# Shaping a minibinder against NADH-quinone oxidoreductase subunit I

The target is bacterial NADH-quinone oxidoreductase subunit I.

Target sequence: MAKVTINENRCKGCKLCISVCPKKIIIVQDKLNSKGFHPVGISDMEKCIGCAFCAMMCPDCVIEVEK

Starting binder: DPSGRTIRMRAERKKGKRYPRMIIYDKNGNEILRFDPADESSSYYESLSDKEMILKMYKDQKSLIRKNGLSDSLLKMIEENEKMFLEFLKKNQ

Co-folded model of the target and the binder:
């Protein structure tokens, strides 16, 4: 089963990972992290296919993918 | 080989680099692939769009796996991810 882990405290909310998710399961969260940004999160982990596009796209390298 | 092996994929960013180093670990935490665009002598990564960069990273990862004789299962996984990305691009043209 595929899984995405996001280091929310280092996420700047740039939304680039959203643009490349084929399952459209990455969302901007309402909460603020310790740096004052709205981090991204995963709306439906069961739909993740483990492609790692998000990890490759993230300029801050806050995403890990397991499959 | 163990069936249920879990592969972890993550990026590390070097200071000042737009494109990441990609690292893949097996279920025991052993590094089985370390791909660094700088080591592949690609001089034009910086000029690529984000989507072109991802495509080139897949191409260069496959070349590295073949050159170093790494496992066929790792190569197959990268090929499957590349195929899914190409299909994603077609749907979002």
């Amino acid at each position: 089963m595929a899984k995405v882990t996001i280091n929310e405290n280092r996420c700047k909310g740039c939304k680039l990972c959203i643009s490349v998710c084929p399952k459209k399961i990455i969302i901007v969260q309402d909460k603020l992290n310790s740096k004052g940004f709205h981090p991204v999160g995963i709306s439906d982990m069961e739909k993740c296919i483990g492609c790692a596009f998000c990890a490759m796209m993230c300029p801050d390298c806050v995403i890990e993918v397991e499959k | 080989d163990p069936s249920g092996r879990t592969i972890r994929m993550r990026a590390e960013r070097k200071k000042g680099k737009r494109y990441p180093r990609m690292i893949i670990y097996d279920k025991n935490g052993n590094e089985i692939l370390r791909f660094d665009p700088a080591d592949e002598s690609s001089s034009y990564y910086e000029s690529l769009s984000d989507k072109e960069m991802i495509l080139k990273m897949y191409k260069d990862q496959k070349s590295l796996i073949r050159k170093n004789g790494l496992s066929d299962s790792l190569l197959k996984m990268i090929e499957e991810n590349e195929k899914m990305f190409l299909e994603f691009l077609k749907k979002n043209q």

All structures and outcomes here are computed predictions, not measurements, and real binding may differ.

## The strands and the far end of helix 2

The first round combines two binder mutations, A11E and F88Y. A11, on strand 1, rests against target C61, and F88, on helix 2, against target V20 and P22. The variant shows a large loss of predicted affinity and is dropped. It cannot be placed reliably on the target. Both mutations bring polar groups to nonpolar contacts, so either could be responsible.

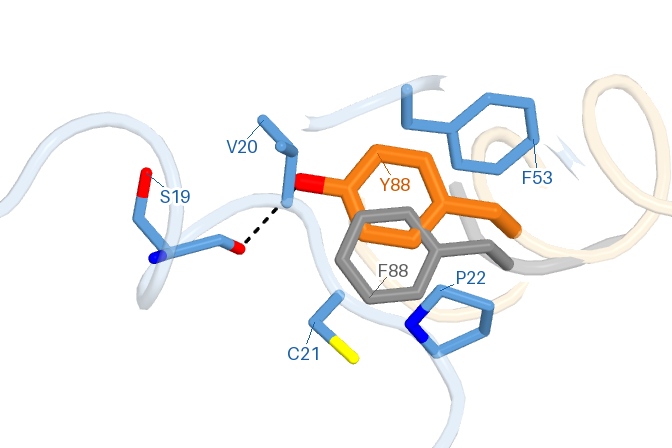
F88Y near target V20, P22 and F53, with the old side chain gray, the new one orange and target residues blue. In every panel, a dashed line is a polar contact in that particular model; the text counts only contacts that most of the models share.

Next come M22L on strand 2 and F85V on helix 2, where the original residues touch target M56 and F53, respectively. This form is predicted to perform worse than the starting design. Its placement is uncertain, but the shorter side chains may no longer reach their hydrophobic partners.

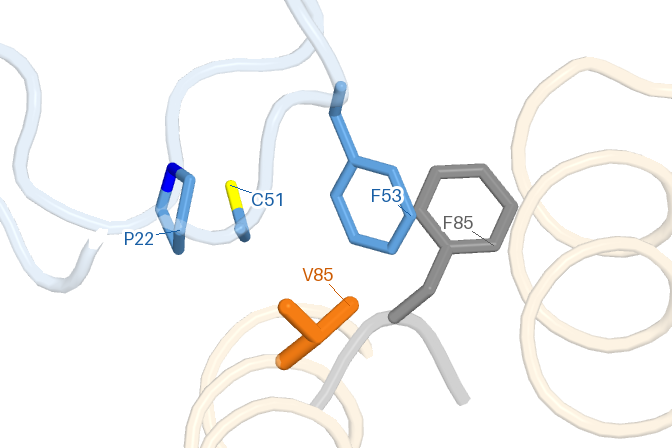
F85V beside target P22, C51 and F53.

R10K changes a strand 1 arginine that lies against target E64. After the mutation, predicted affinity is about the same, and arginine stays. Lysine keeps the E64 contact, plausibly because it is also long and positive. Elsewhere, binder Y58 loses its hydrogen bond to the target C51 backbone, and binder M77 leaves target K67.

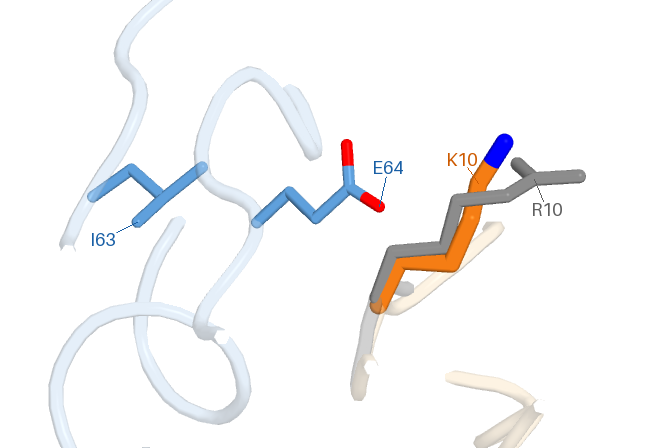
R10K beside target I63 and E64.

Q61Y on helix 1 and N92Y on helix 2 replace residues that only graze target M56 and K24, respectively. Once both are in the sequence, affinity is expected to be lower. No dependable complex emerges; perhaps one of these margins lacks room for a ring.

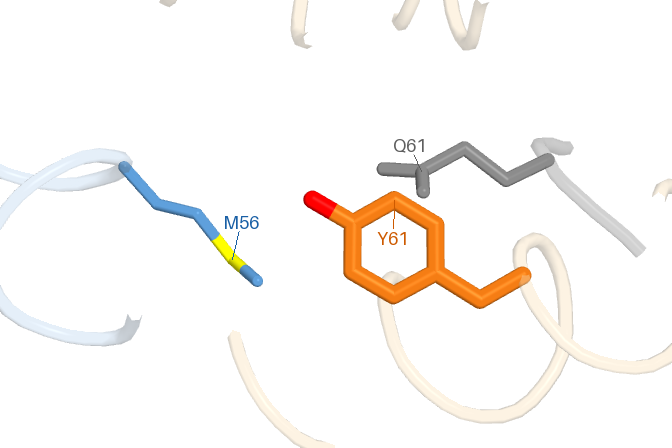
Q61Y beside target M56.

F85Y and F88Y add hydroxyls to the binder rings that meet target F53, V20 and P22. The pair brings a predicted loss of affinity, so the starting design stands. There is no trustworthy pose to inspect, but burying a hydroxyl on this nonpolar patch could be costly.

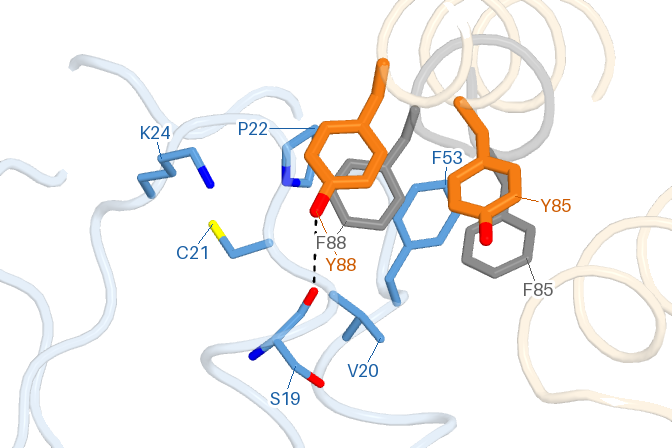
F85Y and F88Y near target V20, P22, K24 and F53.

## Around target A52, C51 and K67

M9L alters a strand 1 residue that touches target A52 and V65 and shares a backbone hydrogen bond with V65. The leucine form is predicted to perform far better than the start and becomes the best design so far. It keeps the hydrogen bond and the A52 contact but gives up packing against V65. Nearby, binder R8 switches its salt bridge from target E64 to E66, which binder T6 now touches too. Binder A11 and P20 lose contacts, and binder R10 approaches the target's own R10. A shorter side chain may let the paired strands settle together more comfortably.

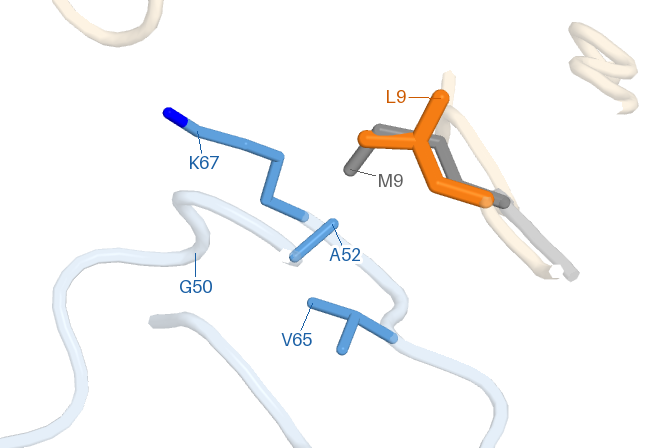
M9L among target G50, A52, V65 and K67.

The next round pairs K51D, at a helix 1 position with no consistent target contact, with N81E, where the helix 2 asparagine hydrogen-bonds to target K67. Afterward, predicted affinity is higher, and both mutations are carried forward. E81 forms a salt bridge with target K67 and lies against target C51, while binder M84 gains target F53. The new charge pair is the likelier explanation, although K51D is not tested separately.

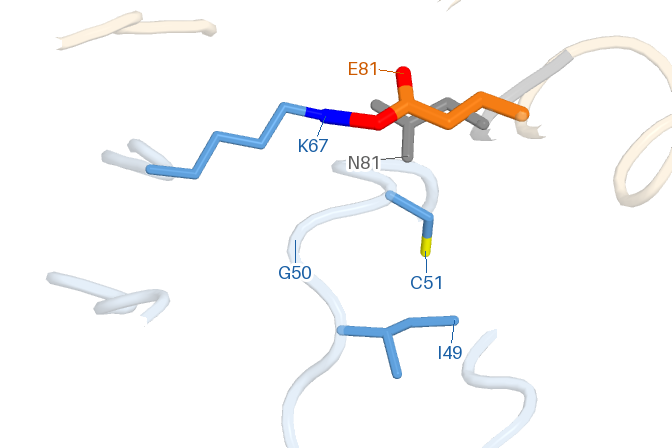
N81E near target I49, G50, C51 and K67.

M77K and E81I change two helix 2 residues that both contact target K67, with E81 also touching target C51. With these in place, affinity is expected to fall, and neither is kept. Both new side chains touch target K67, and K77 hydrogen-bonds to its backbone, but binder I54 loses target M56. Removing the salt bridge while bringing a positive charge up to a lysine probably hurts.

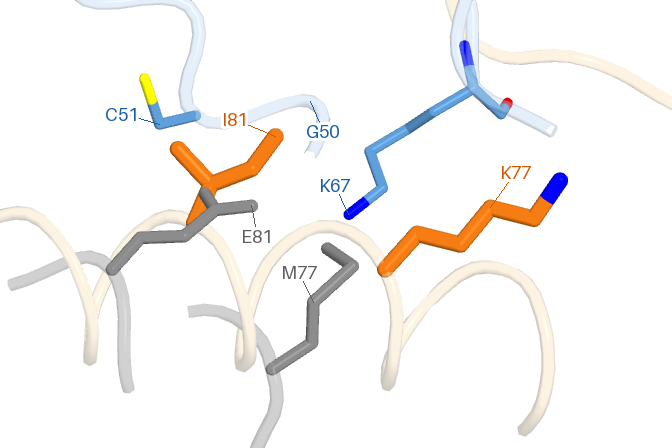
M77K and E81I near target G50, C51 and K67.

Y58L, at a helix 1 tyrosine that brushes target C51 and F53, is then combined with E81I, again replacing the partner of target K67. This variant suffers a large predicted loss. L58 makes no consistent contact, while I81 touches target C51, F53 and K67. Hydrophobic packing may be a poor substitute for the salt bridge, though the missing tyrosine could matter too.

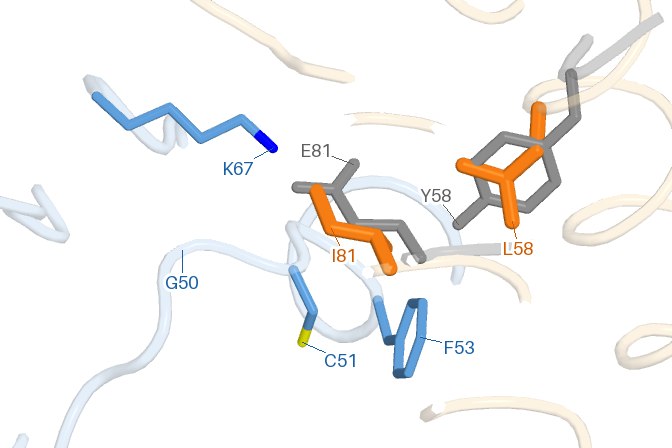
Y58L and E81I near target C51, F53 and K67.

## The strands facing target M56 to K67

A11Y puts a ring where the binder's alanine lightly touches target A55, M56 and C61. This form is predicted to perform far worse than the best design so far. No convincing complex is found, suggesting that the site cannot accommodate a broad, rigid side chain.

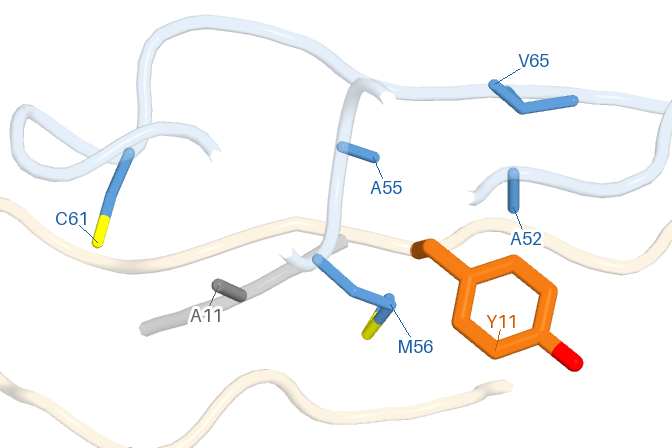
A11Y laid onto the earlier design's pose, near target A55, M56 and C61.

Next door, E12F replaces a glutamate that only skims target C61. After this mutation, predicted affinity is higher, and F12 joins the best design so far. The ring also just skims C61, while binder R8 loses its packing against target E64 and binder R21 its salt bridge to it. These contacts do not explain the gain.

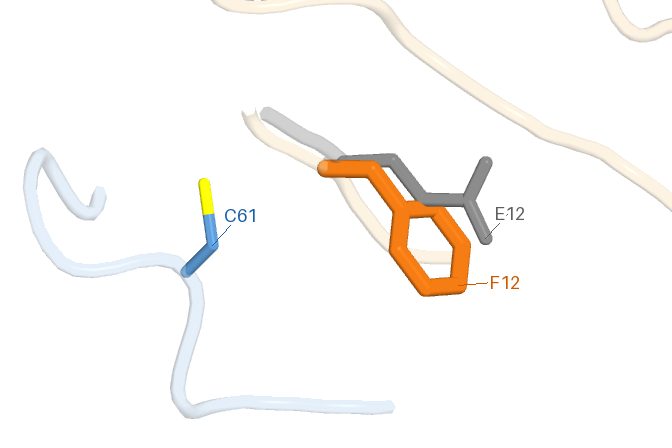
E12F beside target C61.

T6H changes the strand 1 threonine resting on target E66. Once histidine is in, affinity is expected to be essentially unchanged, so threonine stays. H6 makes only glancing contact with target E66 and K67, while binder R8 regains target E64, perhaps in compensation.

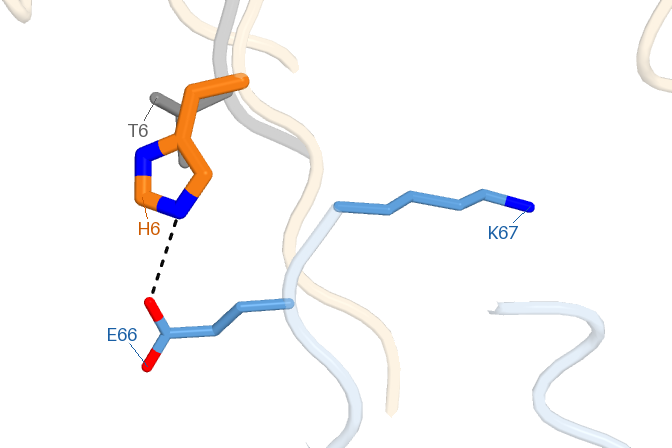
T6H beside target E66 and K67.

R10L and F88K come together. Binder R10 hydrogen-bonds to the target C61 backbone and touches target E64, although it sits near the like-charged target R10; binder F88 covers target V20. The result is a large loss of predicted affinity, with no reliable pose. Any relief of repulsion is presumably outweighed by the lost hydrogen bond, the charge on a hydrophobic patch, or both.

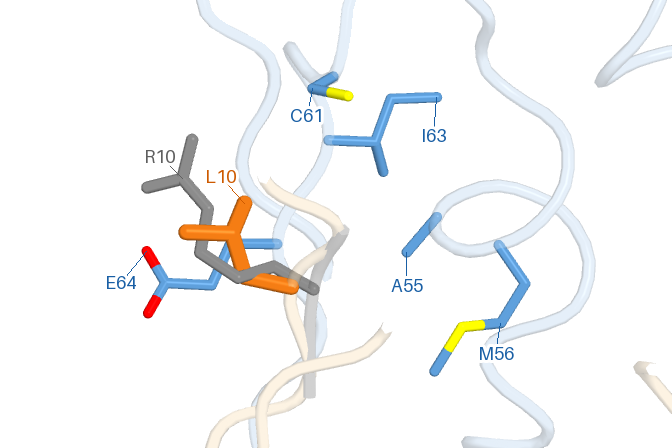
R10L near target C61, I63 and E64.

R13F replaces a strand 1 arginine that hydrogen-bonds to the backbone of target P59. In the prediction, this form fares far worse than the best design so far. F13 settles against target C61, and binder R18 reaches target C58. The ring cannot donate arginine's hydrogen bond, which probably accounts for the loss.

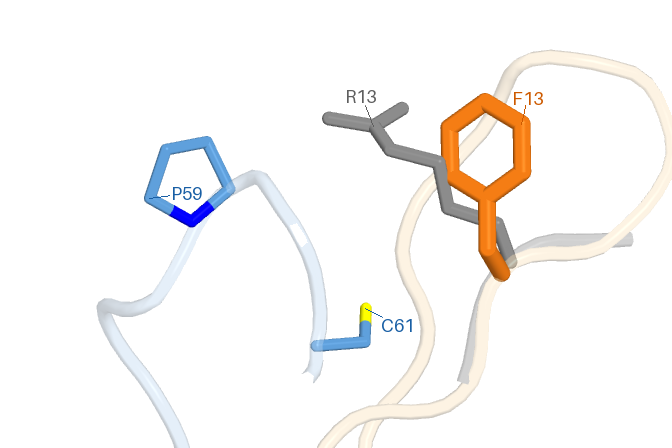
R13F beside target P59 and C61.

L9N revisits the binder leucine that touches target A52 and pairs with the target V65 backbone. After the swap, modelled affinity is about the same, and leucine is retained. Asparagine preserves both interactions, and binder R18 picks up target C58. Leucine and asparagine branch alike and are shorter than methionine, so shape may matter more here than hydrophobicity.

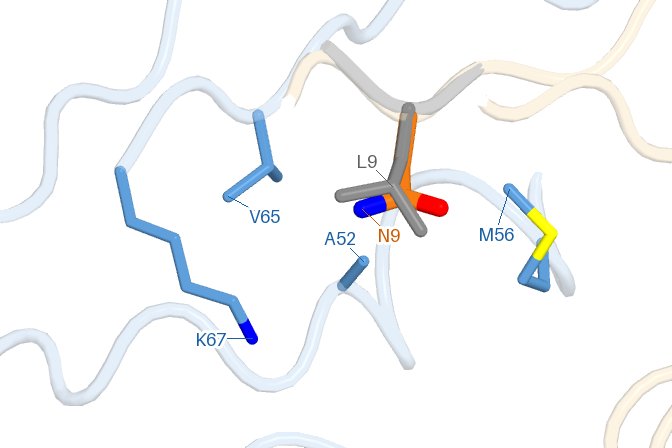
L9N among target A52, M56, V65 and K67.

A11M returns to the binder alanine that grazes target A55, M56 and C61. With methionine there, affinity is expected to hold level, and alanine stays. M11 fits against target M56 and C61, but binder D50 and I54 both lose target M57. A flexible chain can apparently find room where tyrosine cannot, with gains and losses roughly cancelling.

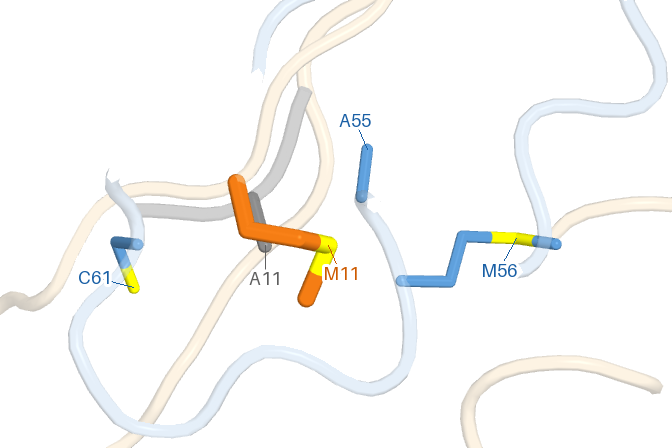
A11M beside target A55, M56 and C61.

On strand 2, R18M replaces an arginine lying against target C61. The variant loses predicted affinity and is set aside. M18 and binder L9 now touch target M56. Binder R13 shifts its hydrogen bond from the backbone of target P59 to that of target M57, which binder D50 and I54 no longer touch. This rearrangement may cost more than the new packing returns.

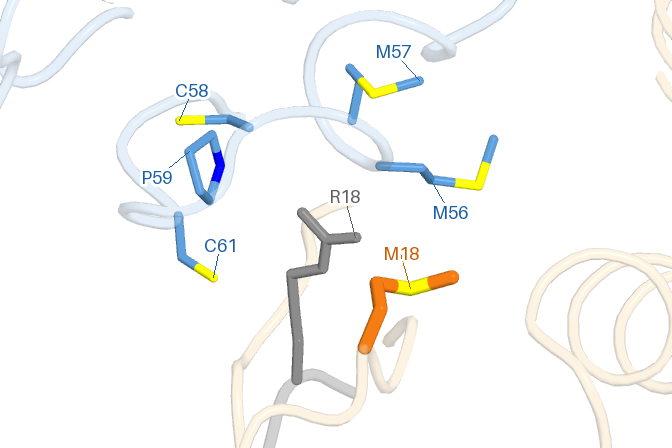
R18M near target M56, M57, P59 and C61.

## The interface as a whole

The best design overall carries M9L, E12F, K51D and N81E. It is predicted to bind far better than the start, and its interface is modelled with confidence.

Final binder: DPSGRTIRLRAFRKKGKRYPRMIIYDKNGNEILRFDPADESSSYYESLSDDEMILKMYKDQKSLIRKNGLSDSLLKMIEEEEKMFLEFLKKNQ

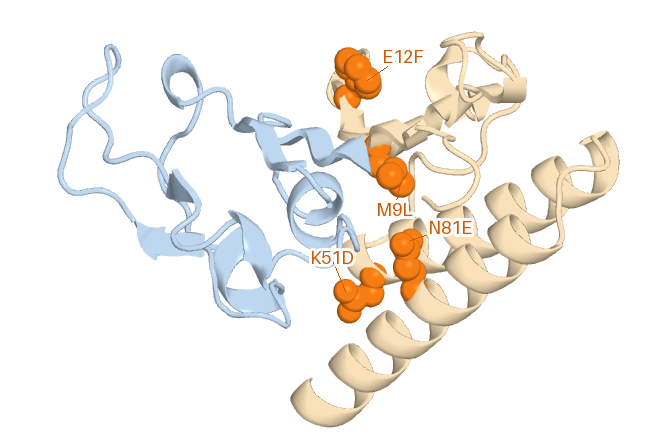
The final complex, with the target pale blue, the binder pale orange and side chains that differ from the start as orange spheres.

The predictions favor a binder whose first strand pairs, through the backbones of residues 7 and 9, with target K67 and V65. Position 9 suits a compact side chain, leucine or asparagine. Position 10 accepts arginine or lysine, and position 11 takes alanine or methionine but not tyrosine. Phenylalanine is preferred to glutamate at 12, for unclear reasons. Arginines at 13 and 18, facing target P59 and C61, do better than the hydrophobic replacements tried.

On the helices, the favored design covers target M56 with the binder's nonpolar M53, I54 and M57, and offers E81 as an acidic partner for target K67. Binder M84, F85 and F88 cover target V20, P22, I49 and F53. The predictions argue against removing the acid at 81, shrinking 85, or adding polarity at 85 or 88, though all of that evidence comes from paired mutations.